Engineer: The target is a DUF4258 domain-containing protein from Pseudomonadota: MDYRLTPHAAARIAERAIPADWLDATLQEPGQLVELANPRCEYRRVFVRGGRRLLLRVVCEGDLVITALLTSKLAKYGVPES

The starting nanobody, numbered sequentially like the target, is: QVQLQESGGGLVQPGGSLRLSCSASGSISSLDIMGWYRQALGKQRELVANIASNGNTNYIDSVKGRFTISRDNAKNMVYLQMNSLKPEDTAVYFCNAVSLRRGAVTEMYRYWGQGTQVTVSS

Here is the predicted structure of the unmutated complex.
């Protein structure tokens, strides 16, 4: 079974057409995994689009995706420069 | 249970154009995201372009300005107009669709076509 989404996460994913394979890669092979306030975790992975680096941030409780955010502000999240 | 059927592939010279079409049929409540992936021989399948039902689009850098994705929500069709084709665009192109089925939680269902060959060769 694939992961499940809250209505909020589903709306963000649909609105931005976030690729499903980016979500899969982020959850399966994150570049960073950050433990948040129990029981939440945040999975992070960098993707390149249009010559720009973007960070996909996926907040989960178990197999439930709470939200997904795509940002260009990599330094804010401690992402190593390339 | 959604079936995706691609059409429009073929052999074309560099600089040429092709238009890919994909129709969705079956038990469809909604297709929130439709798109195109491609797989060249010996490589992993990669996103080319996708489009949300609200019209928002994404393209990979190598096709931006040359390819245009569009969709017809009423007919559950997605199209890829490919202009200024280059040999590196040679690949099998797969239609992809994502349905977000609402309930107490939302489940994501993904569908794939069987692919259509695009060959750009002199």
């Amino acid at each position: 079974m694939d992961y499940r989404l809250t209505p909020h996460a589903a709306a963000r994913i649909a609105e931005r057409a976030i690729p499903a394979d980016w979500l899969d890669a982020t959850l399966q092979e994150p570049g960073q995994l950050v433990e948040l306030a129990n029981p939440r975790c945040e999975y992070r992975r960098v993707f390149v689009r249009g010559g720009r680096r973007l960070l996909l941030r996926v907040v989960c409780e178990g197999d439930l995706v709470i939200t997904a955010l795509l940002t260009s502000k990599l330094a804010k999240y401690g992402v190593p420069e390339s | 249970q959604v079936q995706l059927q691609e059409s429009g592939g073929g052999l074309v010279q560099p600089g040429g154009s092709l238009r890919l079409s994909c129709s969705a049929s079956g038990s469809i409540s909604s297709l929130d995201i439709m798109g195109w992936y491609r797989q060249a021989l010996g490589k992993q399948r990669e996103l080319v372009a996708n489009i949300a039902s609200n019209g928002n689009t994404n393209y990979i850098d190598s096709v931006k300005g040359r390819f245009t994705i569009s969709r017809d929500n009423a007919k559950n069709m997605v199209y890829l107009q490919m202009n200024s084709l280059k040999p590196e665009d040679t690949a099998v192109y797969f239609c992809n669709a994502v349905s977000l089925r609402r309930g107490a939680v939302t489940e994501m269902y993904r569908y794939w076509g069987q692919g259509t060959q695009v060959t750009v060769s002199s």

Analyst: All structures and binding effects here are predictions, not measurements.

Engineer: In the first round, what does V105I do to the nanobody?

Analyst: It ranks about the same, so the starting design remains the incumbent. In CDR3, valine lies against target R4 and L64, while the larger isoleucine keeps only R4. Elsewhere, binder L47 loses target P19, and binder N58 loses its hydrogen bond to the target A17 backbone.

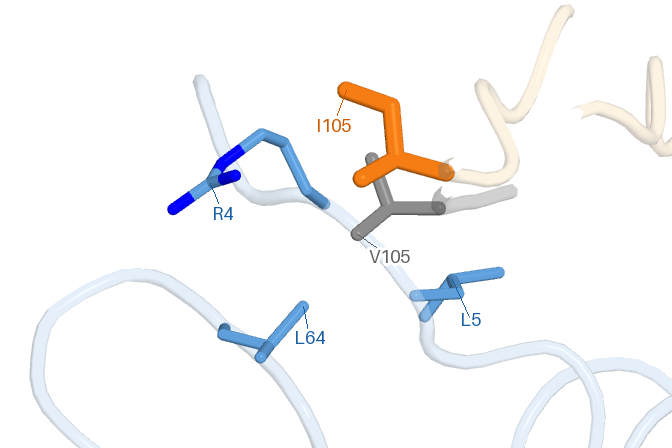
V105I beside target R4, L5 and L64, with the old side chain gray, the new one orange and target residues blue. Only one of the repeated predictions is pictured each time, with dashes for its possible hydrogen bonds; the discussion ignores those that don't recur across predictions.

Engineer: What about N54K/M108V/R110N?

Analyst: The predicted effect is negative, and no reliable pose emerges. N54 in CDR2 only grazes target E15, but in CDR3, M108 rests on target L5, and R110 contacts target A20 and forms a salt bridge with D24. Shortening both and removing that charge may cost the grip.

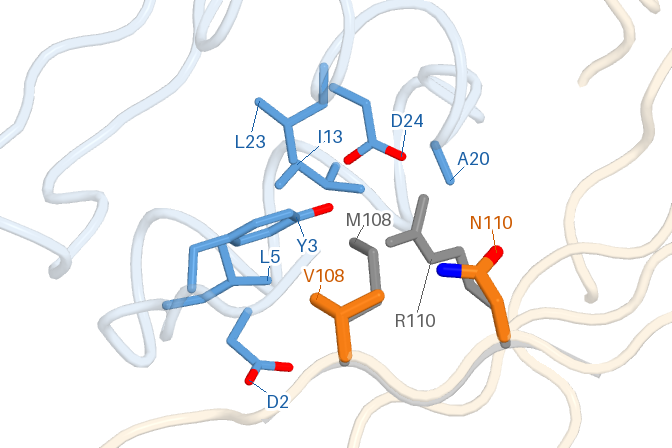
M108V and R110N near target L5, A20 and D24.

Engineer: And D32Y/N54S/T106R?

Analyst: This ranks worse, with no dependable placement. D32 in CDR1 and N54 hardly reach the target. T106 in CDR3, however, pairs backbones with target L5 and nestles against L5 and A10, a nonpolar spot that may not suit a long, charged arginine.

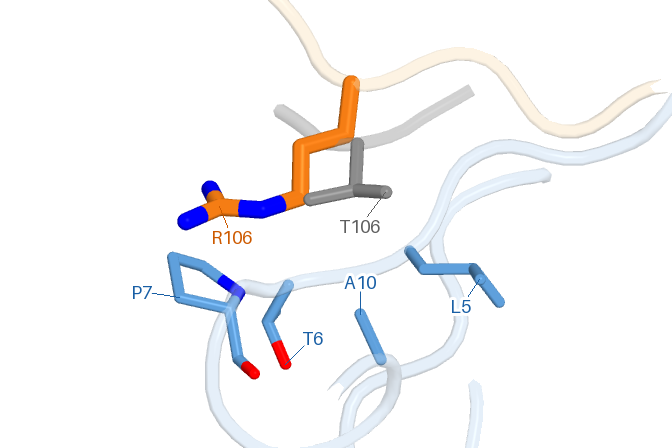
T106R, laid onto the earlier pose, near target L5, P7 and A10.

Engineer: How does L100R/M108F fare?

Analyst: It is predicted to impair binding, and the pose becomes uncertain. L100 in CDR3 covers target A10 and A14, which offer arginine no countercharge. The rigid phenylalanine might also fit against target L5 less easily than methionine.

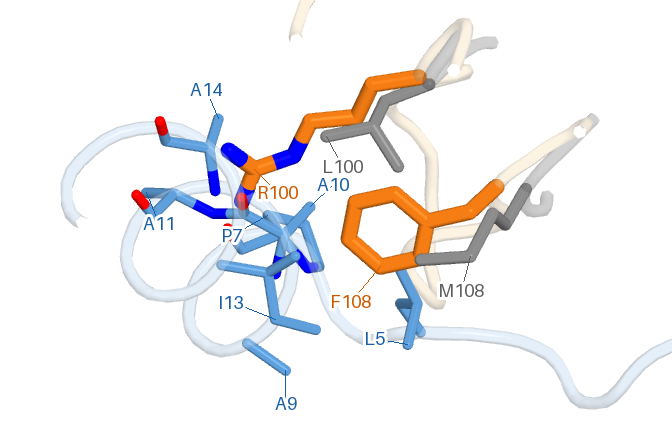
L100R and M108F, laid onto the earlier pose, near target L5, A10 and A14.

Engineer: What happens with I33V/A52Y/E107D?

Analyst: The modelled interaction gets weaker, leaving no trustworthy pose. I33 in CDR1 sits on target I13, A14 and A17, and valine offers less surface. A52 in CDR2 skims target A14, E15 and A17, where tyrosine may lack room. E107 in CDR3 has no consistent partner.

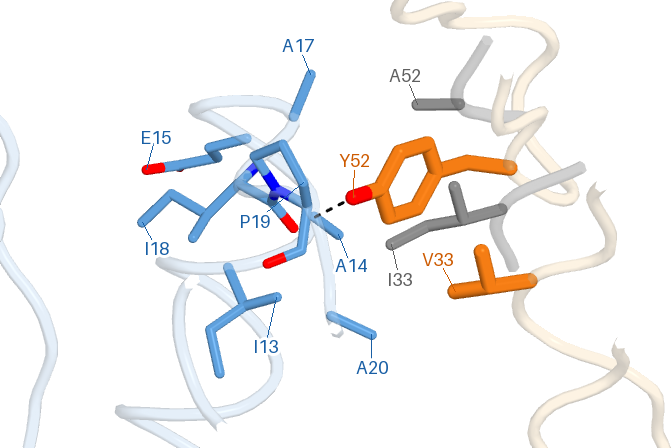
I33V and A52Y near target I13, A14, E15 and A17.

Engineer: What does N50Q do alone?

Analyst: It ranks worse and cannot be placed confidently. N50 in CDR2 lies against target A17 and hydrogen-bonds to its backbone. Glutamine carries the same amide one carbon farther out, which suggests that reach matters here.

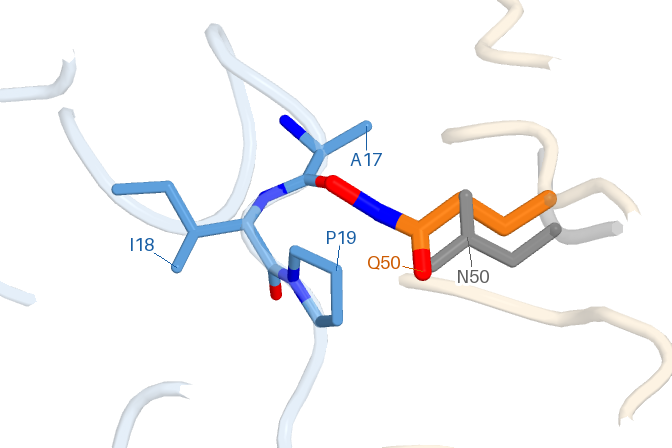
N50Q near target A17, I18 and P19.

Engineer: And L100F/R101S?

Analyst: The predicted effect is strongly positive, and this becomes the incumbent. F100 keeps leucine's contacts with target A10 and A14 and adds I13, plausibly covering the nonpolar helix face more fully. Binder M108 gains target A20, while binder L47 and V105 lose target P19 and L64, respectively. Neither residue at CDR3 position 101 holds a steady contact, but serine's share of the gain is not isolated.

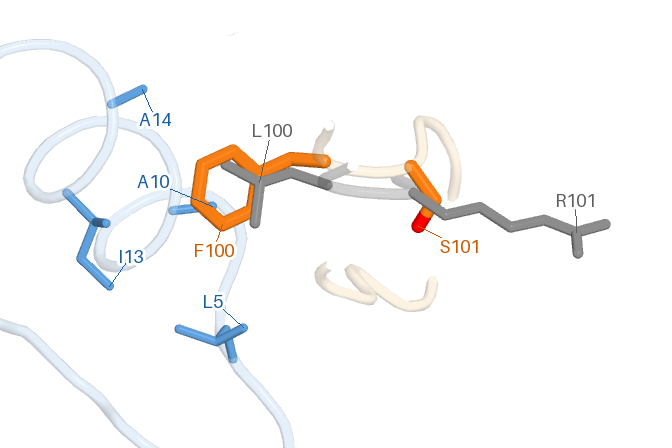
L100F and R101S with target L5, A10, I13 and A14.

Engineer: What about N56W/V105I/T106V?

Analyst: It ranks far worse, without a reliable pose. In the incumbent, N56 in CDR2 hydrogen-bonds to the target E15 backbone, V105 has no stable contact, and T106 touches target L5 and A10. Tryptophan may disrupt that hydrogen bond, but the contacts do not identify the cause.

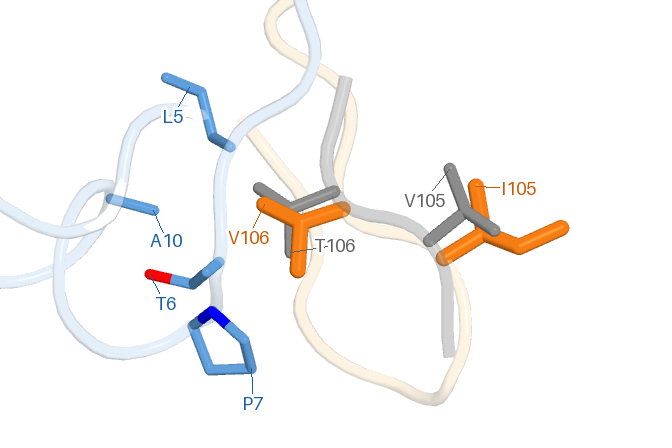
V105I and T106V near target L5, P7 and A10.

Engineer: How about N56W/M108L?

Analyst: This is predicted to destabilize the complex greatly, with no clear pose. Besides changing the partner of target E15, it replaces the methionine now resting on target Y3 and A20. Leucine is also nonpolar, but its shorter, branched shape may not span them.

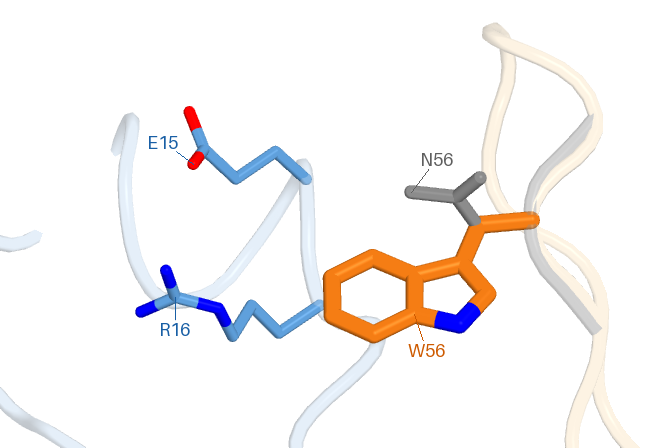
N56W, laid onto the earlier pose, near target E15 and R16.

Engineer: What does N50D/R110V give?

Analyst: The modelled interaction gets much weaker, and placement is uncertain. Aspartate lacks the amide with which N50 can donate a hydrogen bond to the target A17 backbone. Valine can reproduce neither R110's hydrogen bond to target Y3 nor its salt bridge with D24. Either loss could matter.

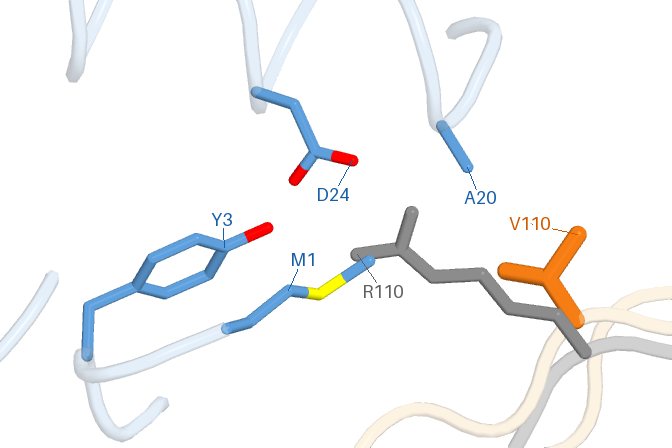
R110V near target M1, Y3, A20 and D24.

Engineer: And N56W by itself?

Analyst: The predicted effect is about neutral, so the incumbent stays. Tryptophan gives up the target E15 hydrogen bond but leans on target R16, while binder N54 takes over bonding to the E15 backbone. That may be an even trade, and it suggests the accompanying mutations mattered in the earlier combinations.

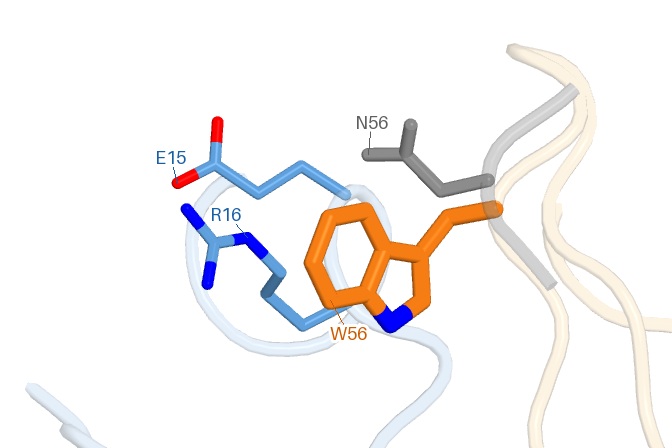
N56W beside target E15 and R16.

Engineer: What about I51Y/Y59N/F100H?

Analyst: It ranks much worse, and no convincing pose forms. In CDR2, I51 and Y59 only brush target A17 and R49, respectively, though changing them could reshape the loop. Histidine is smaller and more polar than F100, probably a poorer match for target A10, I13 and A14.

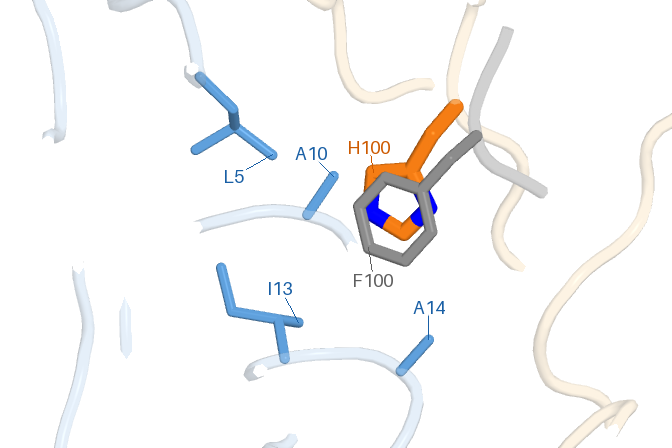
F100H near target L5, A10, I13 and A14.

Engineer: How does I33V/N50Y/M108H do?

Analyst: The predicted effect is strongly negative, with the pose unresolved. Valine trims the side chain covering target I13, A14 and A17, tyrosine replaces the small amide bonded to A17, and histidine brings polarity to target Y3 and A20. Their individual costs cannot be separated.

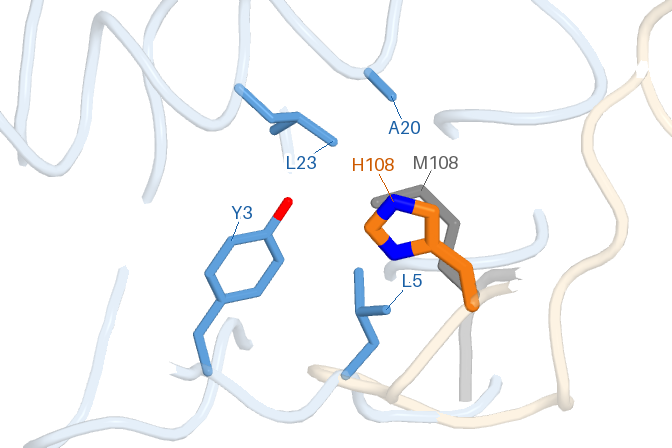
M108H, laid onto the earlier pose, near target Y3, A20 and L23.

Engineer: And T106K/M108G?

Analyst: This is predicted to impair binding severely, and it has no dependable pose. Lysine brings a charge to threonine's nonpolar site on target L5 and A10. Glycine removes the side chain touching target Y3 and A20 and may loosen CDR3.

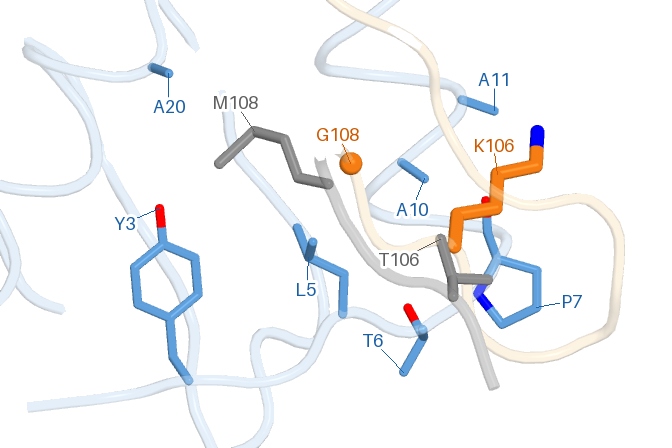
T106K and M108G, laid onto the earlier pose, near target Y3, L5, A10 and A20.

Engineer: What does T106V do alone?

Analyst: The modelled interaction gets much stronger, and V106 joins F100 and S101 in the incumbent. Valine keeps target L5 and A10, adds P7 and makes a backbone hydrogen bond with L5, while binder E107 gains contact with target R4. Swapping a hydroxyl for a methyl preserves the branched shape and probably suits this nonpolar patch better. Its earlier combination with N56W/V105I hid that benefit.

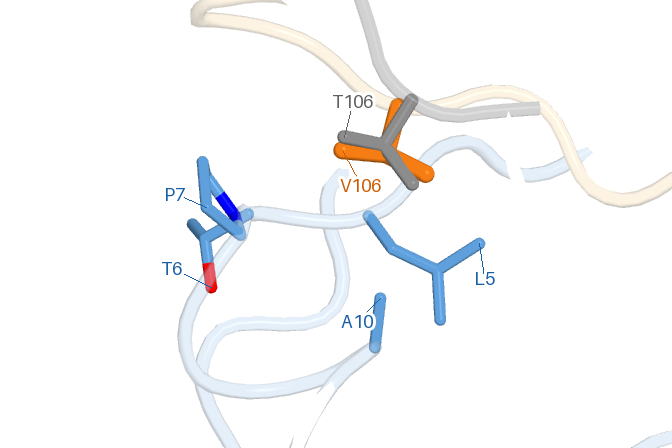
T106V with target L5, T6, P7 and A10.

Engineer: What about A104S/R110P?

Analyst: It ranks far worse. At CDR3 position 104, both residues merely graze target L5, T6 and P7. Proline, however, loses R110's hold on target Y3, A20 and D24, making it the likelier cause. Binder Y59 and framework D61 also lose contacts with target G50 and G51, respectively, although binder N50 gains packing on target A17.

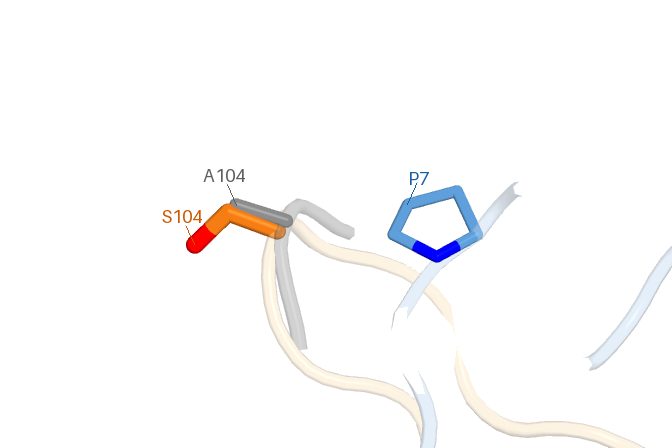
A104S beside target P7.

Engineer: And I33L/N58D/F100Y?

Analyst: This is predicted to destabilize the complex sharply, leaving the pose in doubt. Leucine changes the branching against target I13, A14 and A17. N58 in CDR2 touches and hydrogen-bonds to target R49, so aspartate might seem suitable, but no benefit shows in this combination. Tyrosine adds a hydroxyl that may be hard to accommodate among target L5, A10, I13 and A14.

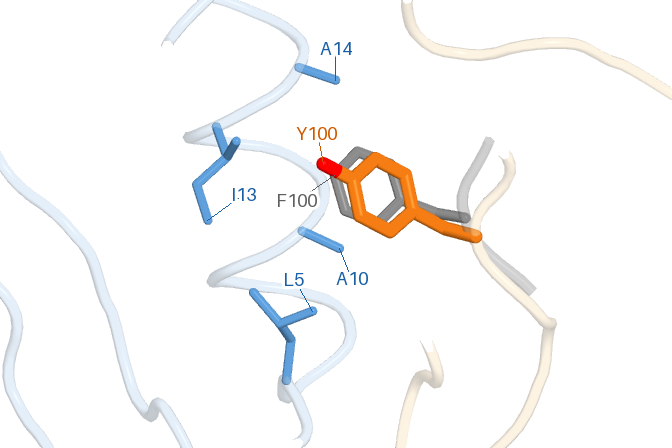
F100Y near target L5, A10, I13 and A14.

Engineer: What does N56W do on the present incumbent?

Analyst: The predicted effect is strongly negative, with no reliable pose. It replaces the same hydrogen-bonding partner of target E15 as when it was neutral, and the only background difference is T106V. The contacts do not explain this, but W56 and V106 also fared poorly together earlier.

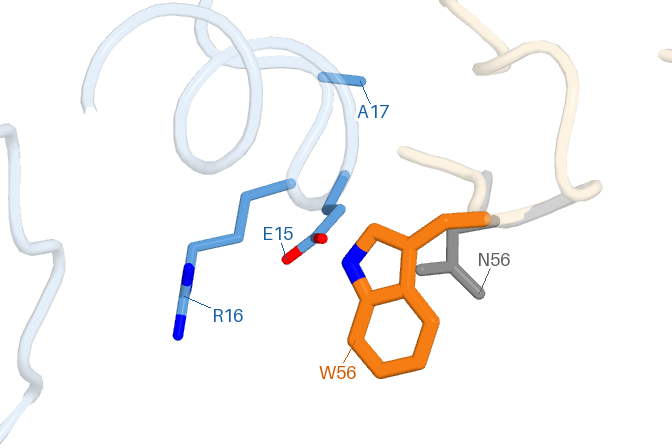
N56W, laid onto the earlier pose, near target E15, R16 and A17.

Engineer: How about N56Y/V105I/E107R?

Analyst: It is predicted to improve binding and becomes the incumbent. Y56 exchanges the target E15 bond for packing and a hydrogen bond with target R16. I105 keeps target R4 and adds L64. R107 still touches R4 but turns a salt bridge into a like-charge pairing, so it may be merely tolerated.

Binder D61 now hydrogen-bonds to the target G50 and G51 backbones instead of packing on G51, and binder Y59 loses its bond to G50. Binder R110 shifts its hydrogen bond from target Y3 to the M1 backbone. No single mutation can take the credit.

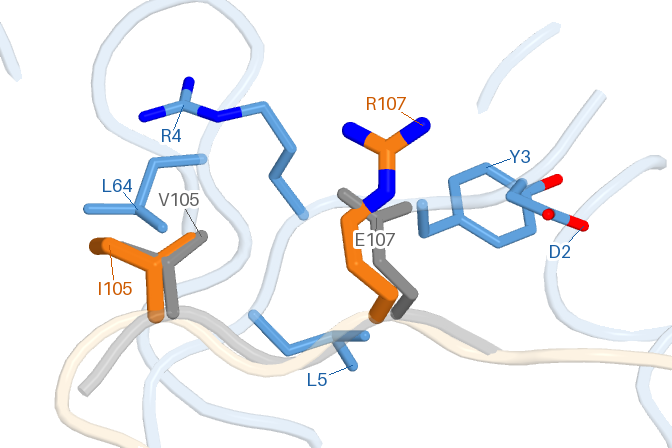
V105I and E107R near target R4, L5 and L64.

Engineer: Which design is best overall?

Analyst: The one carrying N56Y/L100F/R101S/V105I/T106V/E107R, which ranks far better than the start and has a confidently predicted interface: QVQLQESGGGLVQPGGSLRLSCSASGSISSLDIMGWYRQALGKQRELVANIASNGYTNYIDSVKGRFTISRDNAKNMVYLQMNSLKPEDTAVYFCNAVSFSRGAIVRMYRYWGQGTQVTVSS

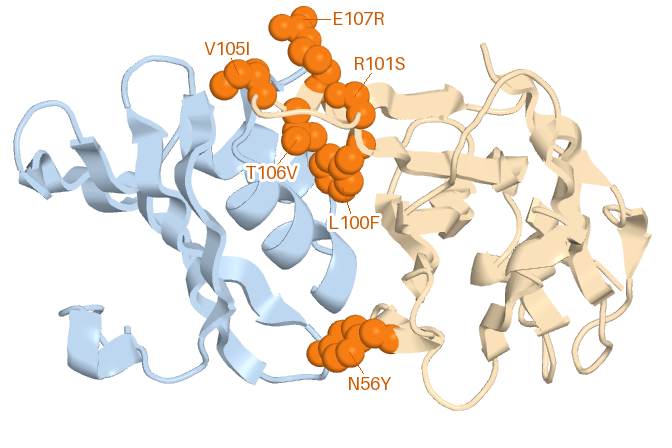
The final complex, with the target pale blue, the binder pale orange and side chains that differ from the start as orange spheres.

Engineer: What does this target want from a binder?

Analyst: The predictions favor nonpolar side chains over target L5, P7, A10, I13 and A14, supplied by binder I33, F100 and V106, with valine at 106 the best isolated gain. Binder M108 covers target Y3, A20 and L23, and the backbones of 106 and 108 pair with the target strand at L5 and Y3.

Around that core, the favored design keeps polar anchors: binder R110 to target D24, framework Y37 to target D21, a short amide at binder 50 to the target A17 backbone, and binder N58 to target R49. Tyrosine at binder 56 engages target R16, though its own contribution is unknown.

The predictions disfavor lengthening N50 and combining W56 with V106. They also argue against charged or more polar residues at 100 and 106 and against replacing I33, M108 or R110, though that evidence comes mostly from combined mutations.